# Nanobody mutations against a chemotaxis protein

The target was a chemotaxis protein, possibly a single domain of it. Its site was a helical surface combining hydrophobic, polar and charged residues, which the nanobody (VHH) approached mainly through CDR2 and CDR3.

Target sequence: MNAQRRNLIKAVLADLADLRGRVETIQSEEQDAFDNMPESLQATERGQANEAASEALDEALSAFDEIGSSLNEAMA

Starting nanobody: QVQLVESGGGLVQAGGSLRLSCAASESISSLNSIGWFRQAPGPEREFVATIIIYFPAAYYRNSVKGRFTISRDNAKNTVYLQMNNMKPEDTAVYYCAAGSRGGRFTASTFDYWGQGTQVTVSS

Folding the sequences together gives this model.
Amino acid sequence: MNAQRRNLIKAVLADLADLRGRVETIQSEEQDAFDNMPESLQATERGQANEAASEALDEALSAFDEIGSSLNEAMA
Amino acid sequence: QVQLVESGGGLVQAGGSLRLSCAASESISSLNSIGWFRQAPGPEREFVATIIIYFPAAYYRNSVKGRFTISRDNAKNTVYLQMNNMKPEDTAVYYCAAGSRGGRFTASTFDYWGQGTQVTVSS
Repeated sequence: MNAQRRNLIKAVLADLADLRGRVETIQSEEQDAFDNMPESLQATERGQANEAASEALDEALSAFDEIGSSLNEAMA
Repeated sequence: QVQLVESGGGLVQAGGSLRLSCAASESISSLNSIGWFRQAPGPEREFVATIIIYFPAAYYRNSVKGRFTISRDNAKNTVYLQMNNMKPEDTAVYYCAAGSRGGRFTASTFDYWGQGTQVTVSS
């Protein structure tokens, strides 16, 4: 690992941090939409689809964190 | 087992400032995230601010952005929340929280919790 590549990785981590923030906002809005449904609507197909979308976004957030951890290790 | 101990809570007038500290019993470099939640009267702890150890950015609840700043001192295993221009709606018990896995910033993704420190903002 040389200084130029380390600096490129740092720039990628900064971009990932920004994108992660944008995805977190989307996930929060999707989860809020589900949580604000009456329980009877949560059980419907649409309510289940909202929950599934929120769960998929949560998985995406976890993937961002895994990428960040791996990039940080590459600079060690 | 990470233990978290908060300090710095108290009474402040609207527009004032407080600084919260969270001391961790172990190195925070092995965590995914460490940050702050708060609970006003009601059932849920709401996200306030966090850092993700591997990213060079902090993340904030929108209503505190620009007023609160989270920071860390890795040598002391300590995270700080600087709260400026405080408002009565900031009144809550503030909890330090940490997680070893990634994901959304909700109470369910954070595994370790402090005892909480009361922050009261009077008008």

Numbering runs sequentially along each chain rather than following an antibody scheme. All structures and binding effects here were computed, and only experiments could confirm them. Each round tested a mutation on the parent, the best design up to that point.

## Round 1: Y54A

Y54A was predicted to bind more tightly and became the parent. In CDR2, Tyr54 had rested against target Gly68, Ser69 and Asn72. Alanine kept the Gly68 contact and formed a backbone hydrogen bond to Asn72, while binder Ile52 reached target Asp65. Removing the ring may have let the loop settle closer to the helix.

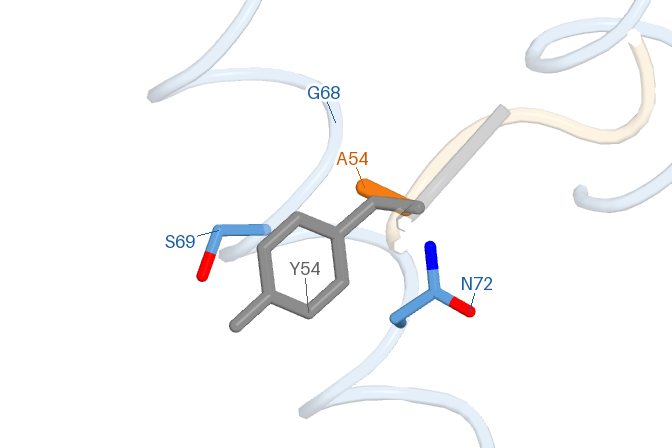
Y54A beside target Gly68, Ser69 and Asn72, with the old side chain gray, the new one orange and target residues blue. Here and below, any dashes link polar atoms that lie close in one sampled model; some don't hold up in repeat predictions, and the text doesn't count them.

## Round 2: R104Y

R104Y, in CDR3, was expected to be a far weaker binder. Arg104 had hydrogen-bonded to target Gln31 and held target Asp58 through a salt bridge and a backbone hydrogen bond. The tyrosine variant could not be placed reliably, perhaps because a rigid, neutral ring suited this acidic spot poorly.

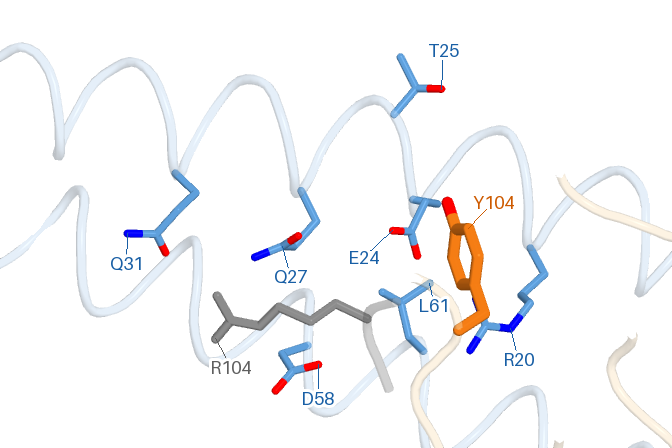
R104Y laid onto the earlier design's pose, near target Gln27, Gln31 and Asp58.

## Round 3: G103N

The CDR3 mutation G103N was predicted to be severely damaging. The backbone of Gly103 had hydrogen-bonded to target Arg20 and Asp65, whereas asparagine yielded no dependable binding arrangement. Glycine's small size or backbone freedom probably enabled that close approach.

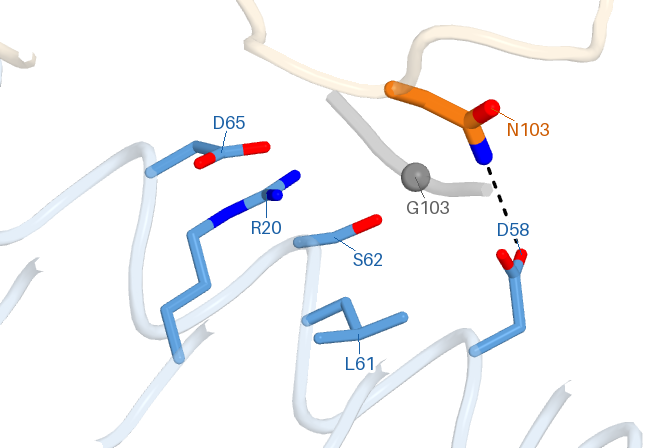
G103N with target Arg20, Asp58 and Asp65.

## Round 4: P56G

P56G was predicted to be advantageous and joined Y54A in the parent. Pro56 of CDR2 had touched target Leu13 and Ala14. Glycine made no lasting contact, and binder Ile52 lost target Asp65. The contacts did not explain the gain, though releasing proline's backbone constraint may have relaxed the loop.

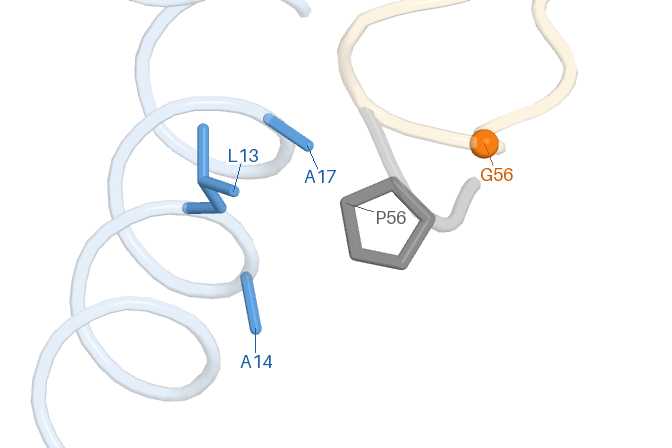
P56G near target Leu13, Ala14 and Ala17.

## Round 5: G103E

With G103E, the nanobody was predicted to bind much more weakly. Glutamate retained glycine's backbone bond to target Arg20 but not the one to Asp65. Binder Arg104 lost its backbone bond to target Asp58, although binder Phe105 gained one to target Glu24. Negative charge near the aspartates may have compounded the cost of adding a side chain.

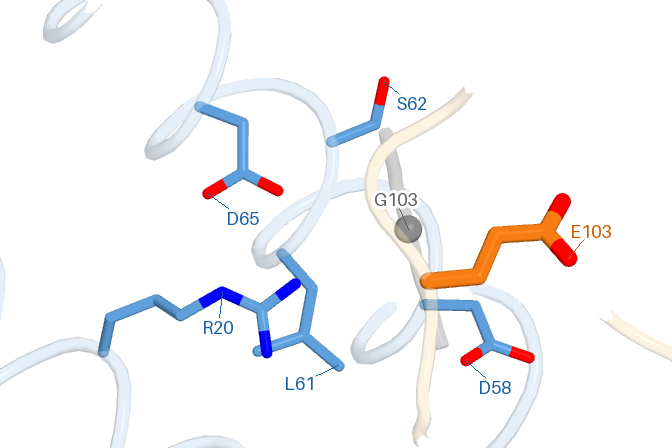
G103E among target Arg20, Asp58 and Asp65.

## Round 6: F55W

F55W was expected to give a much weaker binder. Phe55 of CDR2 had nestled among target Leu13, Leu16, Ala17, Arg20 and Gly68, but no trustworthy complex emerged with tryptophan. Its larger ring system was probably too bulky for this mostly hydrophobic patch.

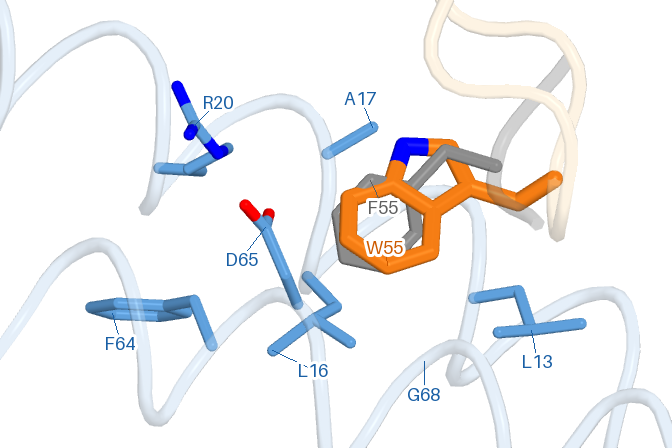
F55W with target Leu13, Leu16, Ala17, Arg20 and Phe64.

## Round 7: F105M

F105M was predicted to bind more weakly. In CDR3, Phe105 had leaned on target Arg20 and Glu24. Methionine gave up Arg20, stayed against Glu24 and added a backbone hydrogen bond to it. Binder Asn32 also gained a hydrogen bond to target Asp65, so the contacts left the decline unexplained.

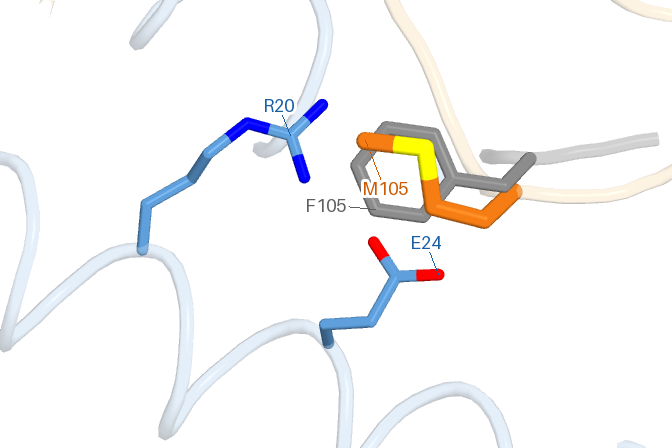
F105M beside target Arg20 and Glu24.

## Round 8: G103N

Tried again on the parent that now included P56G, G103N was once more predicted to be severely damaging. In place of glycine's backbone bonds to target Arg20 and Asp65, there was again no reliable fit.

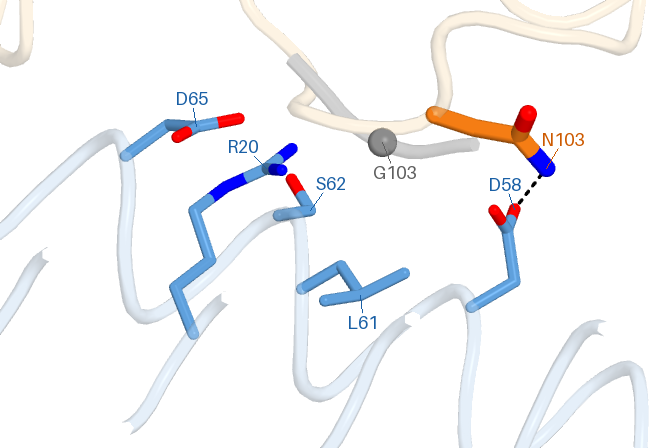
G103N near target Arg20, Leu61 and Asp65.

## Round 9: G103M

The G103M variant was expected to be a far weaker binder. Methionine kept the backbone bond to target Arg20 and touched Asp58, but lost the bond to Asp65. New contacts from binder Phe55 to target Asp65 and from the binder's Phe105 backbone to target Glu24 did not compensate. Polar, acidic and hydrophobic replacements had all fared badly, suggesting that a side chain itself was the problem.

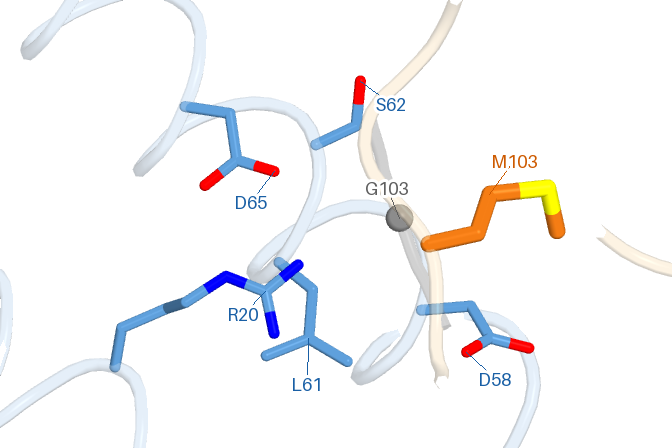
G103M with target Arg20, Asp58 and Asp65.

## Round 10: F105L

F105L was predicted to bind more tightly and was carried forward with Y54A and P56G. Like methionine, leucine traded the ring's contact with target Arg20 for a backbone hydrogen bond to Glu24, while still resting against Glu24. Here, however, binder Ile52 and Phe55 both gained contact with target Asp65. Leucine's compact, branched shape may have seated the nanobody better than either the ring or flexible methionine.

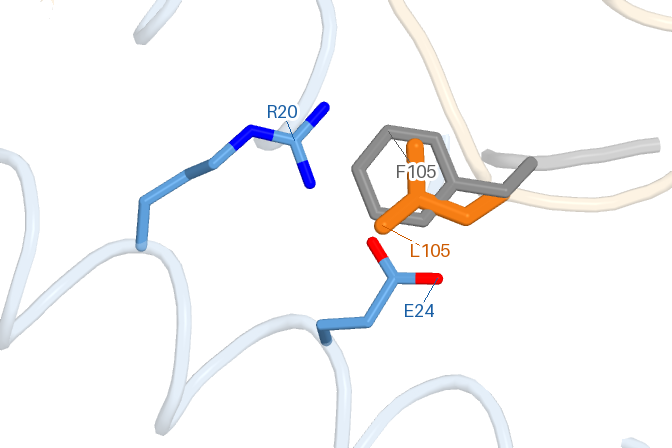
F105L beside target Arg20 and Glu24.

## Round 11: R104M

R104M was predicted to be damaging. Methionine preserved arginine's packing against target Gln27 and Asp58 and its backbone bond to Asp58, but lost the salt bridge and the hydrogen bond to Gln31. A long, flexible chain apparently did part of arginine's job, which tyrosine had not, while the charged tip supplied the rest.

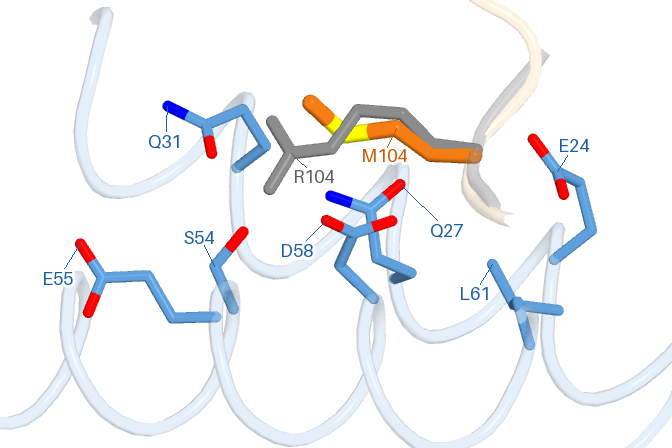
R104M among target Gln27, Gln31 and Asp58.

## Round 12: L105K

Predicted binding was much weaker with L105K. Lysine kept neither of leucine's interactions with target Glu24, despite its complementary charge, and the nanobody shifted. Binder Ser29, Ser30 and Tyr59 made new hydrogen bonds to target Asn72, Ser69 and Arg20, respectively. Meanwhile binder Asn32, Ile52 and Ala54 lost their respective contacts with target Asp65, Arg20 and Asn72. The position seemed to need nonpolar packing more than charge.

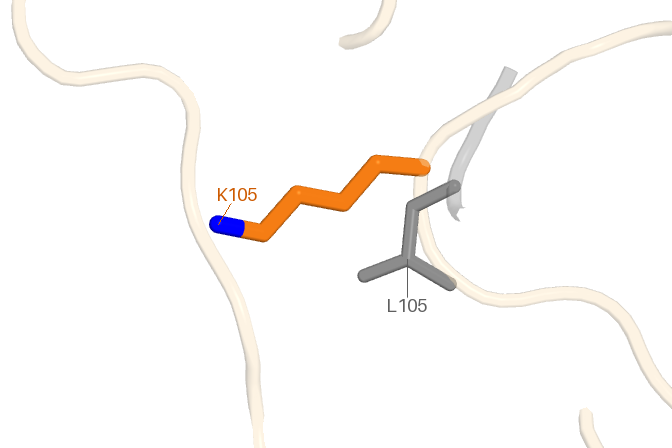
L105K with the old binder laid onto the new pose, and no target residue near enough to draw.

## Round 13: Y59Q

Y59Q was expected to be a much weaker binder. Tyr59 of CDR2 had lain against target Arg20 and Gly21 and hydrogen-bonded to the backbone of Ala17. Glutamine only grazed Arg20 and Glu24, and binder Ile52 lost target Arg20. The amide probably lacked the ring's broad face and the hydroxyl's reach.

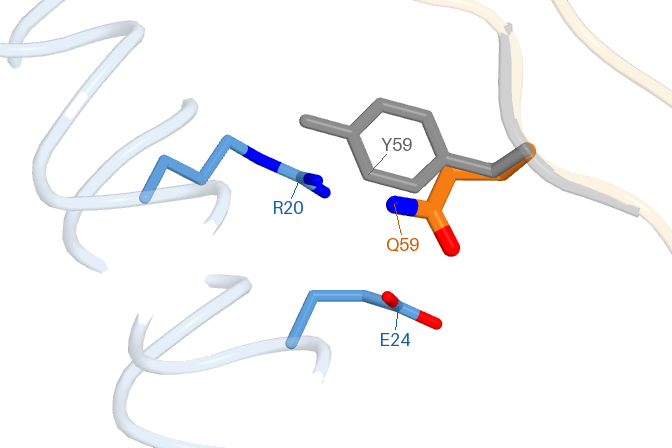
Y59Q with the old binder laid onto the new pose, near target Arg20 and Glu24.

## Round 14: F55M

The F55M variant was predicted to bind more weakly. Methionine still met target Leu16, Ala17, Arg20 and Phe64, but no longer Leu13, Asp65 or Gly68. Binder Ala54 gained target Ser69, while binder Ile52 lost target Asp65. The slimmer chain appeared to underfill a patch that tryptophan had probably overfilled.

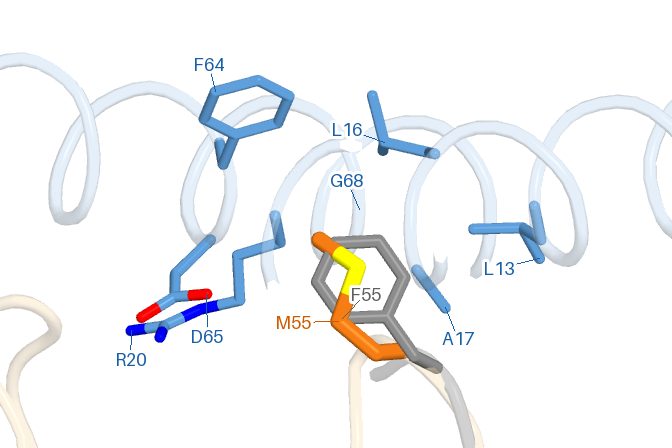
F55M among target Leu13, Leu16, Phe64 and Gly68.

## Round 15: A54T

A54T was predicted to be highly damaging. Threonine kept alanine's interactions with target Gly68 and Asn72 and added Ser69. Binder Gly102 gained a backbone bond to target Ser62, while binder Ile52 lost target Asp65. These changes hardly accounted for so large a drop, although alanine's advantage over both tyrosine and threonine suggested limited room.

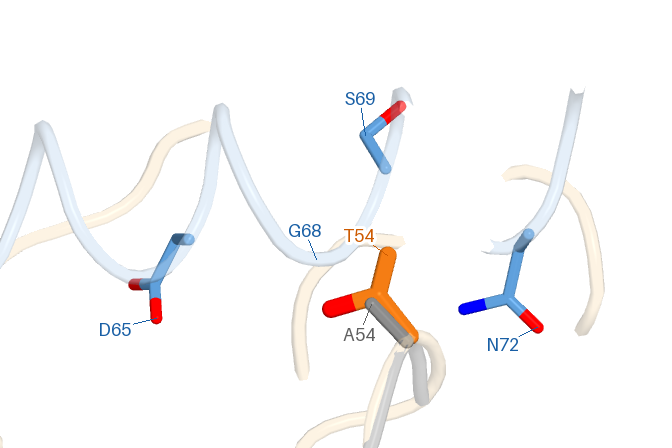
A54T beside target Gly68, Ser69 and Asn72.

## Round 16: Y59K

Y59K was predicted to bind far more weakly. Lysine touched target Glu24 in place of tyrosine's contacts with Ala17, Arg20 and Gly21. Binder Ile52 and Phe55 also lost target Asp65, and binder Leu105 lost its backbone bond to target Glu24. Reaching an acidic neighbor seemed a poor substitute for the ring's fit.

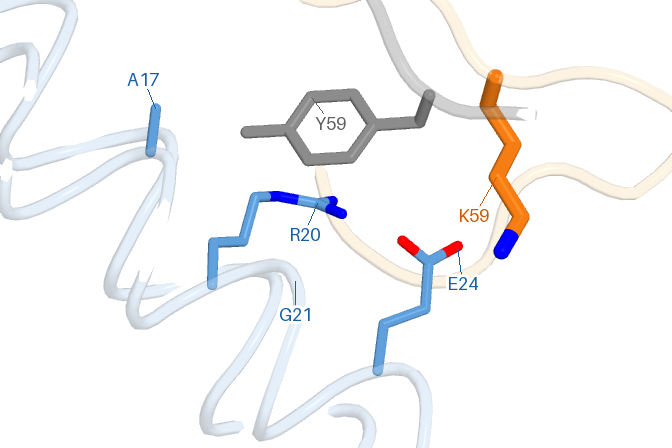
Y59K with target Ala17, Arg20, Gly21 and Glu24.

## Round 17: Y59H

Y59H was expected to be a much weaker binder, with no reliable placement on the target. Although aromatic, histidine was probably too short to reproduce tyrosine's hydrogen bond to the target's Ala17 backbone while covering Arg20 and Gly21.

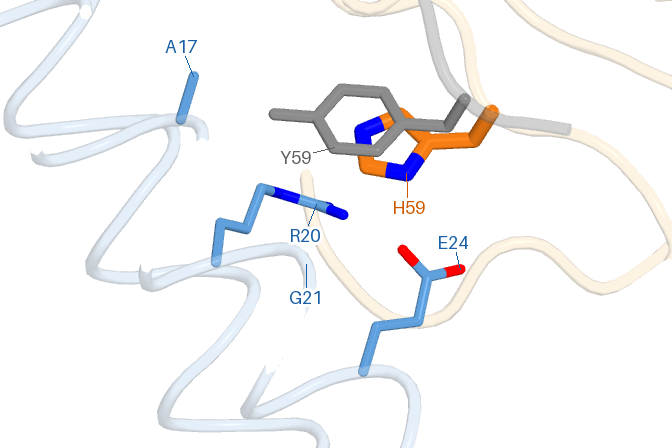
Y59H near target Ala17, Arg20, Gly21 and Glu24.

## Final design and target preferences

The best design came from round 10 and combined Y54A, P56G and F105L. It was predicted to bind far more tightly than the starting nanobody, with moderate confidence in the modelled interface.

Final nanobody: QVQLVESGGGLVQAGGSLRLSCAASESISSLNSIGWFRQAPGPEREFVATIIIAFGAAYYRNSVKGRFTISRDNAKNTVYLQMNNMKPEDTAVYYCAAGSRGGRLTASTFDYWGQGTQVTVSS

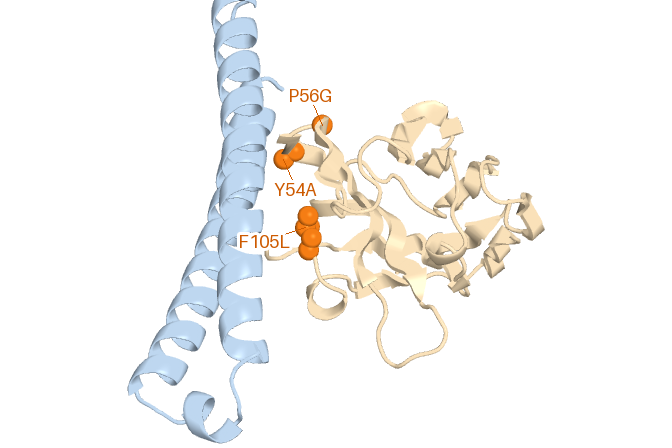
The whole final complex, with the target pale blue, the binder pale orange and side chains differing from the start as orange spheres.

In CDR2, the predictions favored Phe55 on the hydrophobic patch around target Leu13, Leu16 and Phe64, and Tyr59 against target Ala17, Arg20 and Gly21. They preferred small residues nearby: Ala54 facing target Gly68 and Asn72, and glycine over proline at binder position 56.

In CDR3, they favored Gly103 for backbone bonds to target Arg20 and Asp65, Arg104 for target Asp58 and Gln31, and compact, nonpolar Leu105 against target Glu24.

On the binder, the predictions argued against adding a side chain at 103, adding bulk at 54, replacing the rings at 55 and 59, removing the charge at 104, or placing lysine at 59 or 105, even with an acidic target residue close by.